The target is a dienelactone hydrolase domain-containing protein from Nitrincola, numbered sequentially along the chain shown: MTKIITQTIDNLKFSHQYVHATNTKTPKTLLLYPTWAGITEFEQKTAHKMADLGWNVWIIDVFGQDTDLSDLDNRRRAMNKILSDYEQLQKRLRAFAKFALQQDENSGYASVMGYCLGGLCAIQSTLWVEEVIQGVSLHGLLNFPKPAISLQNKSLLILNGASDPMVSIDDIAHIRDYLNTMNIDWTFVDLGHAMHSFAIPDANSPERGVAYLLSADRKSWYYLVSFLNTQK
The starting binder is a nanobody, also numbered sequentially: EVKLVESGGGLVQPGGSLRLSCAASGSISDFVLIGWYRQTPGKQRDLVADINYKDTLIYGDSVKGRFTISRDNTKNTVYLQMNSLKPEDTAVYYCYGQGRGFFTYWGQGTQVTVSS

A model of the two together, with the target as the first chain:
């Protein structure tokens, strides 16, 4: 039920997946940023749920169609490459949002959401892409460079696992200080007992700090839907 | 940026012992995972042993009972004591760590050869 739509950026091809909105005559544009595993059944199911709520959903191929994510070593290398070059990431995030809005024939703004690595992408997109006015991060990575932000009228919802070892107390303090000094409307929710990947049903490596938690998944879903619906 | 440097590899007879060391250029106390992988030619890297953020020791099935992982945070060093070595333990041994934010660090590897 998803369509593959290819975008070229700097001679690299990105094979996004698209789900058109249902139950609305005035669909809004949503970019969904995946985990480090790329676009999987999880993202496709999430996109259909958001499409049923009136969103045109673009599941973003952040790594590019030619990136091999078939094993853990390849995923580690691909993610390390993204995390080592934030200027390239920001360039891609701008291109992704502009492409989605153009394809949707939407002259307004986009919203973004993402899980894990995709949570970091959602935050970065909201902070650095003019056309993105709101973003949601679920168990996202919060350690990234924090230069001054000049863009206005942004809102962020950060849904964090309180037991997520990938996010330190210092990371939380730093991002809160950063967002507080910028003109960002931010909300930070710390979900008790939740580890990394608390919203991913197949996550089951608690000894490595990665585990699904039903209560956190349900709460985070209600919060993110409520937040995204504030876009008119 | 943390750099990881392995030492202690070499040639040993079957049934012998070796101790590998991994020295870190910075603090490893806040790593989510720190430990050892090994790779034989033509195969993917396999978990040997690691220490998680709760100080739980995790061993691969093929080395359990023979290998012991430990660390000294004051020296930023991780050790792998390898006893009762077998020819199938022949591999390049890599120190690895996973910091916060999923970023991983790998050493250059040290060769361990178990041969009569």
């Amino acid at each position: 039920m998803t369509k593959i739509i290819t975008q070229t950026i700097d001679n690299l091809k990105f094979s996004h997946q698209y789900v058109h909105a249902t139950n609305t005559k005035t669909p809004k544009t949503l970019l969904l940023y995946p985990t480090w595993a790329g676009i999987t059944e999880f993202e496709q199911k999430t996109a259909h749920k958001m499409a049923d709520l009136g969103w045109n959903v673009w599941i973003i191929d952040v790594f590019g169609q030619d990136t091999d994510l078939s094993d853990l070593d390849n995923r580690r290398r691909a993610m390390n490459k993204i995390l080592s070059d934030y200027e390239q990431l920001q360039k891609r995030l701008r291109a992704f949002a502009k492409f989605a809005l153009q394809q949707d024939e939407n002259s307004g703004y986009a919203s973004v959401m993402g899980y894990c690595l995709g949570g970091l992408c959602a935050i970065q997109s909201t902070l650095w892409v003019e056309e993105v006015i709101q973003g949601v991060s679920l168990h996202g990575l919060l350690n990234f460079p924090k230069p001054a932000i000049s863009l206005q009228n942004k809102s962020l919802l950060i849904l964090n696992g309180a037991s997520d070892p990938m996010v330190s107390i210092d990371d939380i303090a730093h991002i809160r200080d950063y967002l507080n000094t910028m003109n960002i409307d931010w909300t930070f929710v710390d979900l008790g007992h939740a580890m990394h990947s608390f919203a991913i049903p197949d996550a089951n490596s608690p000894e490595r700090g990665v585990a699904y938690l039903l209560s956190a998944d349900r709460k985070s879903w209600y919060y993110l839907v409520s937040f995204l619906n504030t876009q008119k | 940026e943390v750099k990881l440097v392995e030492s202690g590899g070499g040639l040993v007879q079957p049934g012998g012992s070796l101790r590998l060391s991994c020295a870190a250029s910075g603090s490893i106390s806040d790593f989510v995972l720190i430990g050892w992988y090994r790779q034989t030619p033509g195969k993917q890297r396999d978990l040997v042993a690691d220490i998680n953020y709760k100080d739980t020791l995790i061993y691969g099935d093929s080395v359990k009972g023979r290998f012991t992982i430990s660390r000294d945070n004051t020296k930023n060093t991780v050790y792998l004591q390898m006893n009762s070595l077998k020819p199938e333990d022949t591999a390049v041994y890599y120190c690895y760590g996973q910091g916060r934010g999923f970023f991983t660090y790998w050493g250059q590897g040290t060769q361990v050869t178990v041969s009569s």
The structures are computed, and so is every verdict on binding; no affinity has been measured.

The first candidate carries L33S, in CDR1. In the parent sequence, here the starting nanobody, L33 lies against target residue R208. The predicted binding call for this mutation is weakened relative to the parent sequence, which therefore stays as it is. The model does not settle on a placement for the variant, so no new contacts can be described. A likely reason is that serine, small and polar, cannot replace the greasy surface that leucine offers to the R208 side chain.

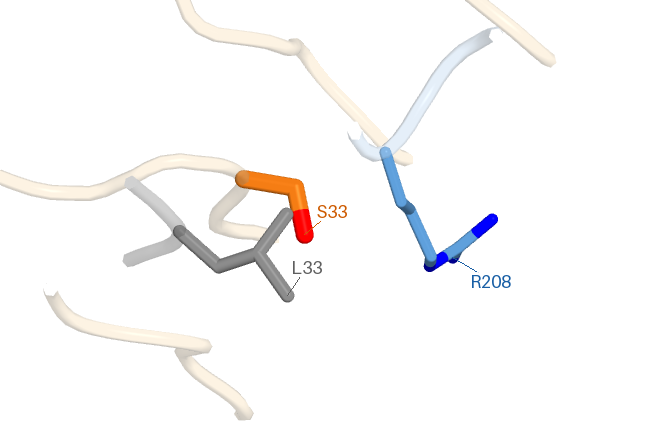
Close-up of L33S with target residue R208, showing the old side chain in gray, the new one in orange and the target in blue. Each close-up shows one of several predicted models, with close polar atoms joined by dashes; the text goes by what most predictions agree on, which may be fewer bonds.

The next candidate carries Y96F, in CDR3. Y96 makes only marginal contact with R208 of the target. After Y96F, the predicted affinity for the target is higher, and the mutation is carried forward into the parent sequence. F96 now rests against target residue R76. The change removes one hydroxyl group and keeps the ring, so the gain may come from a less polar ring settling against the aliphatic part of the arginine.

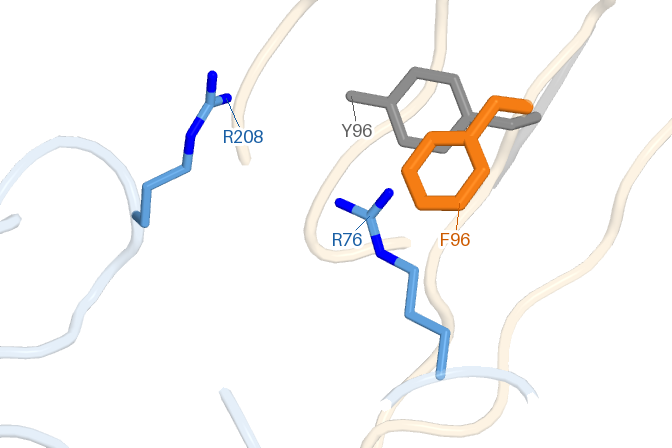
Close-up of Y96F with target residues R76 and R208.

Y53R follows, in CDR2. In the parent sequence Y53 lies over P165, R208 and G209 of the target. Under Y53R, the interface is predicted to become much weaker, and the mutation is not kept. No reliable placement emerges for the variant, so its contacts remain unknown. The probable cost is the loss of the flat aromatic surface that covers P165 and G209; a second positive charge near R208 would not help.

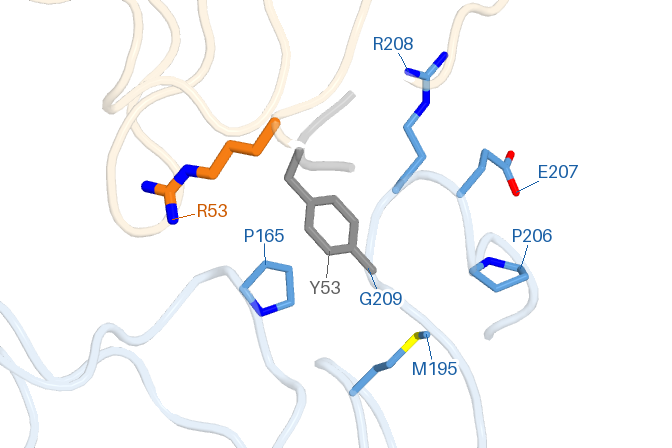
Close-up of Y53R, laid onto the pose of the earlier design, with target residues P165, M195, P206, E207, R208 and G209.

Another candidate changes the same CDR2 position, this time with Y53D. The residue replaced is again the tyrosine that contacts P165, R208 and G209. As long as Y53D is included, the binder is expected to underperform the parent sequence by a wide margin, and the parent is retained. Here too the model yields no dependable pose. Aspartate carries the charge that should suit R208, yet it fares badly as well, which suggests that the missing aromatic surface matters more than the sign of the charge.

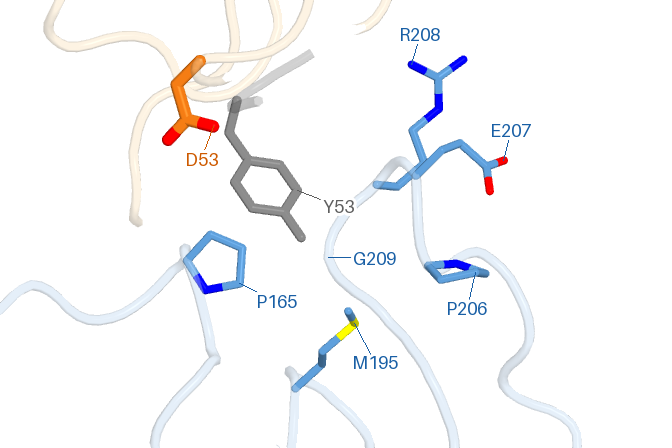
Close-up of Y53D, laid onto the pose of the earlier design, with target residues P165, M195, P206, E207, R208 and G209.

The next candidate combines L33I in CDR1 with T104F in CDR3. L33 touches R208, while T104 contacts R76 and hydrogen-bonds to N80 through both its backbone and its side chain. Should L33I/T104F be adopted, the target is predicted to be held more tightly, and both mutations enter the parent sequence. I33 still touches R208. F104 keeps the backbone hydrogen bond to N80 and spreads over W36, R76, M79 and N80, while R100 of the binder loses its contact with S168. The broader aromatic contact at 104 is a plausible source of the gain, but this candidate alone cannot separate the two mutations.

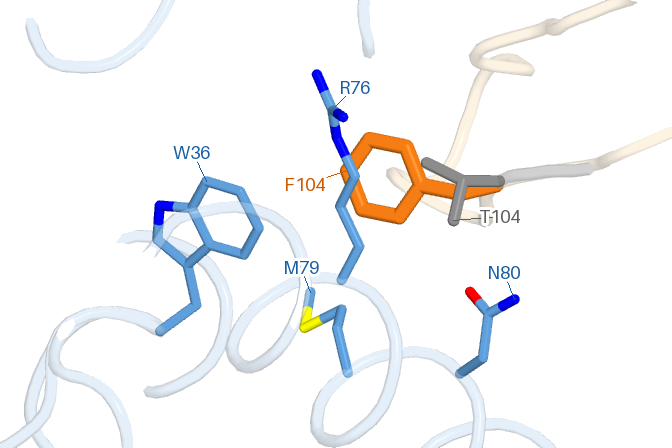
Close-up of T104F with target residues W36, R76, M79 and N80.

F102L/F104N changes two CDR3 positions at once. F102 sits among W36, M79, L141, M166 and H196 of the target, and F104 covers W36, R76, M79 and N80. Model output for F102L/F104N is strongly impaired predicted binding to the target, and neither mutation is kept. L102 retains M79, L141 and M166 but loses W36 and H196; N104 retains R76 and its backbone hydrogen bond to N80. Y53 and R100 pick up extra contacts elsewhere, evidently without compensating. Both mutations remove an aromatic ring, which probably explains the loss, though their shares cannot be told apart here.

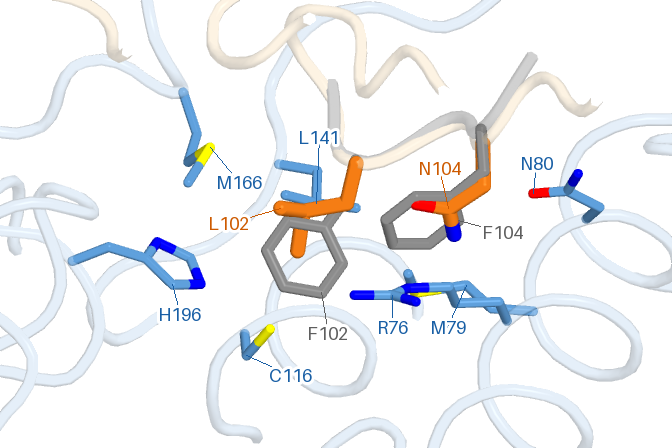
Close-up of F102L/F104N with target residues R76, M79, N80, C116, L141, M166 and H196.

T56S is a CDR2 mutation. T56 has no steady contact with the target in the parent sequence. The predicted binding call is essentially unchanged relative to the parent, which is kept. S56 also lacks a steady contact. Losing one methyl group where nothing is being touched would be expected to matter little.

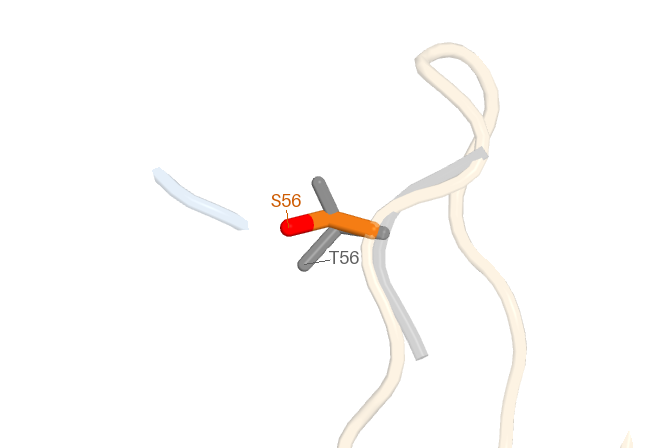
Close-up of T56S, with no target residue near enough to be drawn.

V32L returns to CDR1, where V32 lies against P165 and M166 of the target. After V32L, the predicted affinity is about the same, and the parent sequence stands. L32 holds the same two residues. Around it, Y53 gains a hydrogen bond to the backbone of P206 and a contact with R208, and F103 gains S84, while G101 loses its backbone-to-backbone hydrogen bond with M166. One aliphatic side chain replaces another, and the surrounding gains and losses may roughly cancel.

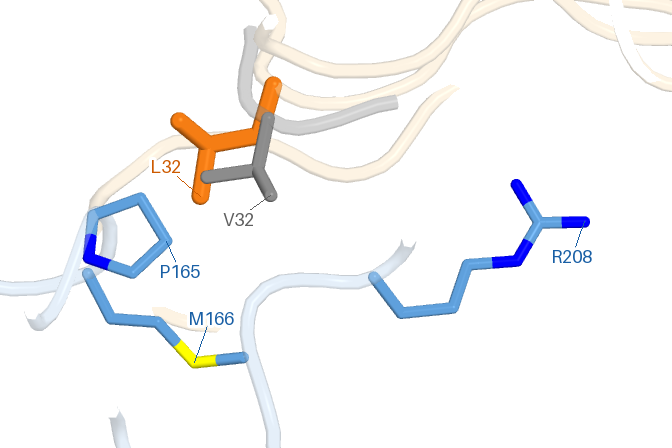
Close-up of V32L with target residues P165, M166 and R208.

The next candidate carries Y53F, in CDR2. In the current parent Y53 covers P165 and G209. Under Y53F, the interface is predicted to become neither stronger nor weaker to any clear degree, so the parent is left alone. F53 covers P165 and G209 and also touches R208. The ring is preserved and only the hydroxyl is lost, which suggests that the hydroxyl contributes little.

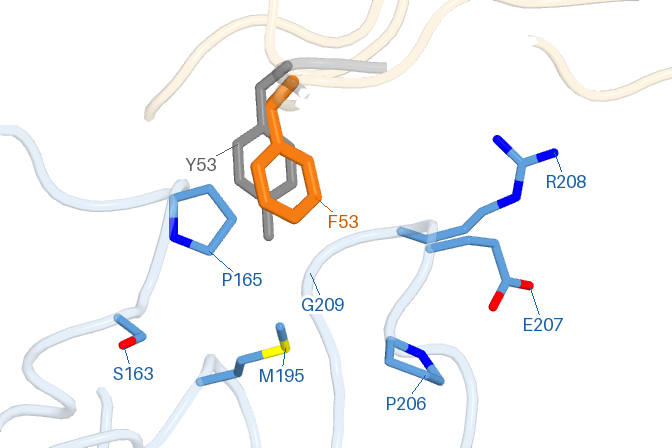
Close-up of Y53F with target residues S163, P165, M195, P206, E207, R208 and G209.

R100I/F103W alters two CDR3 positions together. R100 hydrogen-bonds through its side chain to the backbone of P165, and F103 sits against N80 and L83. As long as R100I/F103W is included, the binder is predicted to track the parent sequence closely, and the pair is not carried forward. I100 gives up the hydrogen bond and touches S168 instead; W103 keeps N80 and L83 and adds S84. A lost polar contact may be balanced by added nonpolar surface, but the separate effects are unknown.

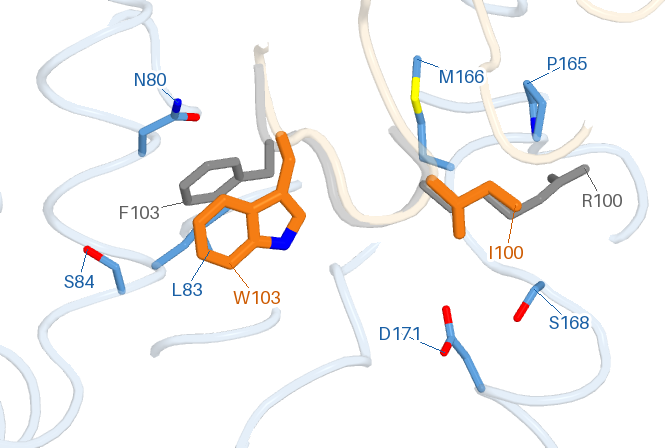
Close-up of R100I/F103W with target residues N80, L83, S84, P165, M166, S168 and D171.

N52S lies in CDR2, where the N52 side chain hydrogen-bonds to the backbone of E207 of the target. Should N52S be adopted, the target is predicted to be held more tightly, and the mutation joins the parent sequence. S52 makes the same kind of hydrogen bond to E207. Nearby, Y53 regains contact with R208 and T56 now touches E207. The smaller polar side chain may let its neighbors sit closer, although the contacts do not establish this.

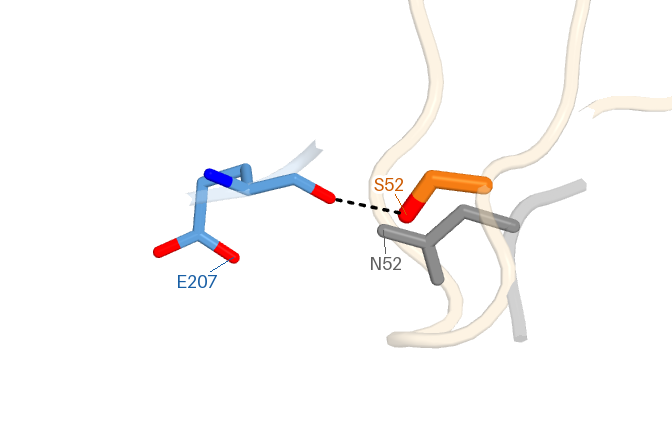
Close-up of N52S with target residue E207.

F104T, in CDR3, is tested on its own. F104 currently contacts W36, R76 and M79 and hydrogen-bonds to N80 through its backbone. Model output for F104T is impaired predicted binding to the target, so F104 stays. T104 keeps R76 and the backbone hydrogen bond, and adds a side-chain hydrogen bond to N80, but no longer reaches W36 or M79. The lost aromatic surface appears to outweigh the extra polar contact.

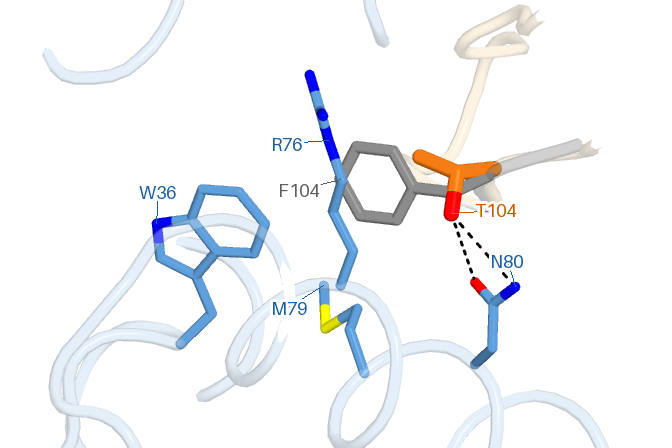
Close-up of F104T with target residues W36, R76, M79 and N80.

F104W changes the same CDR3 residue, with its contacts to W36, R76 and M79 and its backbone hydrogen bond to N80. The predicted binding call is weakened relative to the parent sequence, and the mutation is dropped. W104 keeps W36, R76 and the hydrogen bond but loses M79, and F96 of the binder loses R76. Tryptophan is aromatic too, so its greater bulk is the likelier difficulty.

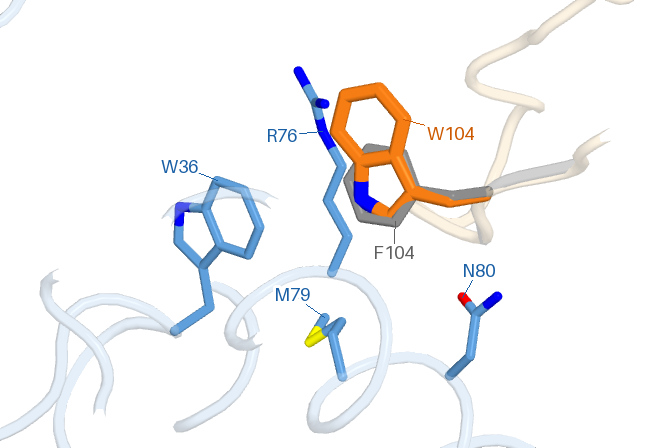
Close-up of F104W with target residues W36, R76, M79 and N80.

I58V concerns CDR2, where I58 rests against R208 of the target. After I58V, the predicted affinity is about the same, and the parent sequence does not change. V58 only grazes R208. Since the shorter aliphatic side chain costs nothing clear, this contact probably contributes little.

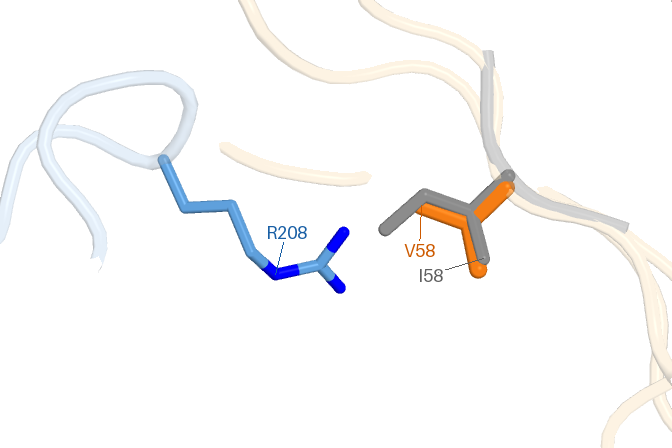
Close-up of I58V with target residue R208.

The best design overall is thus the parent sequence carrying L33I/N52S/Y96F/T104F, predicted to bind far better than the starting nanobody: EVKLVESGGGLVQPGGSLRLSCAASGSISDFVIIGWYRQTPGKQRDLVADISYKDTLIYGDSVKGRFTISRDNTKNTVYLQMNSLKPEDTAVYYCFGQGRGFFFYWGQGTQVTVSS

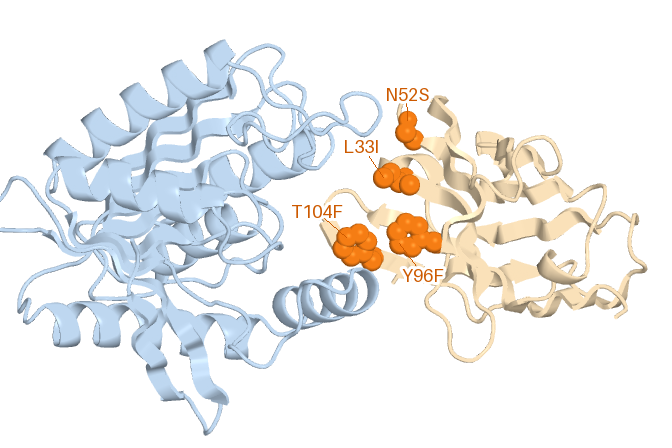
The whole final complex, with the target in pale blue, the binder in pale orange and the side chains that differ from the start as orange spheres.

Taken together, the predictions favor a binder that presents aromatic and aliphatic surface to this target, with a few well-placed polar contacts at the edge. Position 104 is the clearest case: phenylalanine, lying over W36, R76 and M79, is preferred to both the smaller threonine and the bulkier tryptophan. F102 fills the neighboring nonpolar patch of W36, M79, C116, L141 and M166; an aromatic residue seems wise there, but its replacement was tried only alongside a change at 104.

Position 53 needs an aromatic ring over P165 and G209. Tyrosine and phenylalanine are predicted to serve equally, whereas arginine and aspartate are both expected to be very costly. Position 96 favors phenylalanine over tyrosine. Position 33 calls for an aliphatic side chain against R208 and tolerates serine poorly; whether isoleucine improves on leucine is unresolved, because the two were compared only with T104F present.

At position 52, a small polar residue that can hydrogen-bond to the backbone of E207 suits the site, with serine preferred to asparagine. D50 forms a salt bridge with R208 and is sensibly kept, though it was never varied. Positions 32 and 58 accept similar aliphatic side chains, and 56 accepts serine for threonine, at least before N52S brings T56 into contact with E207. Positions 100 and 103 tolerate a joint change, which says little about either alone. The substitutions to avoid are charged residues at 53, serine at 33, and threonine or tryptophan at 104.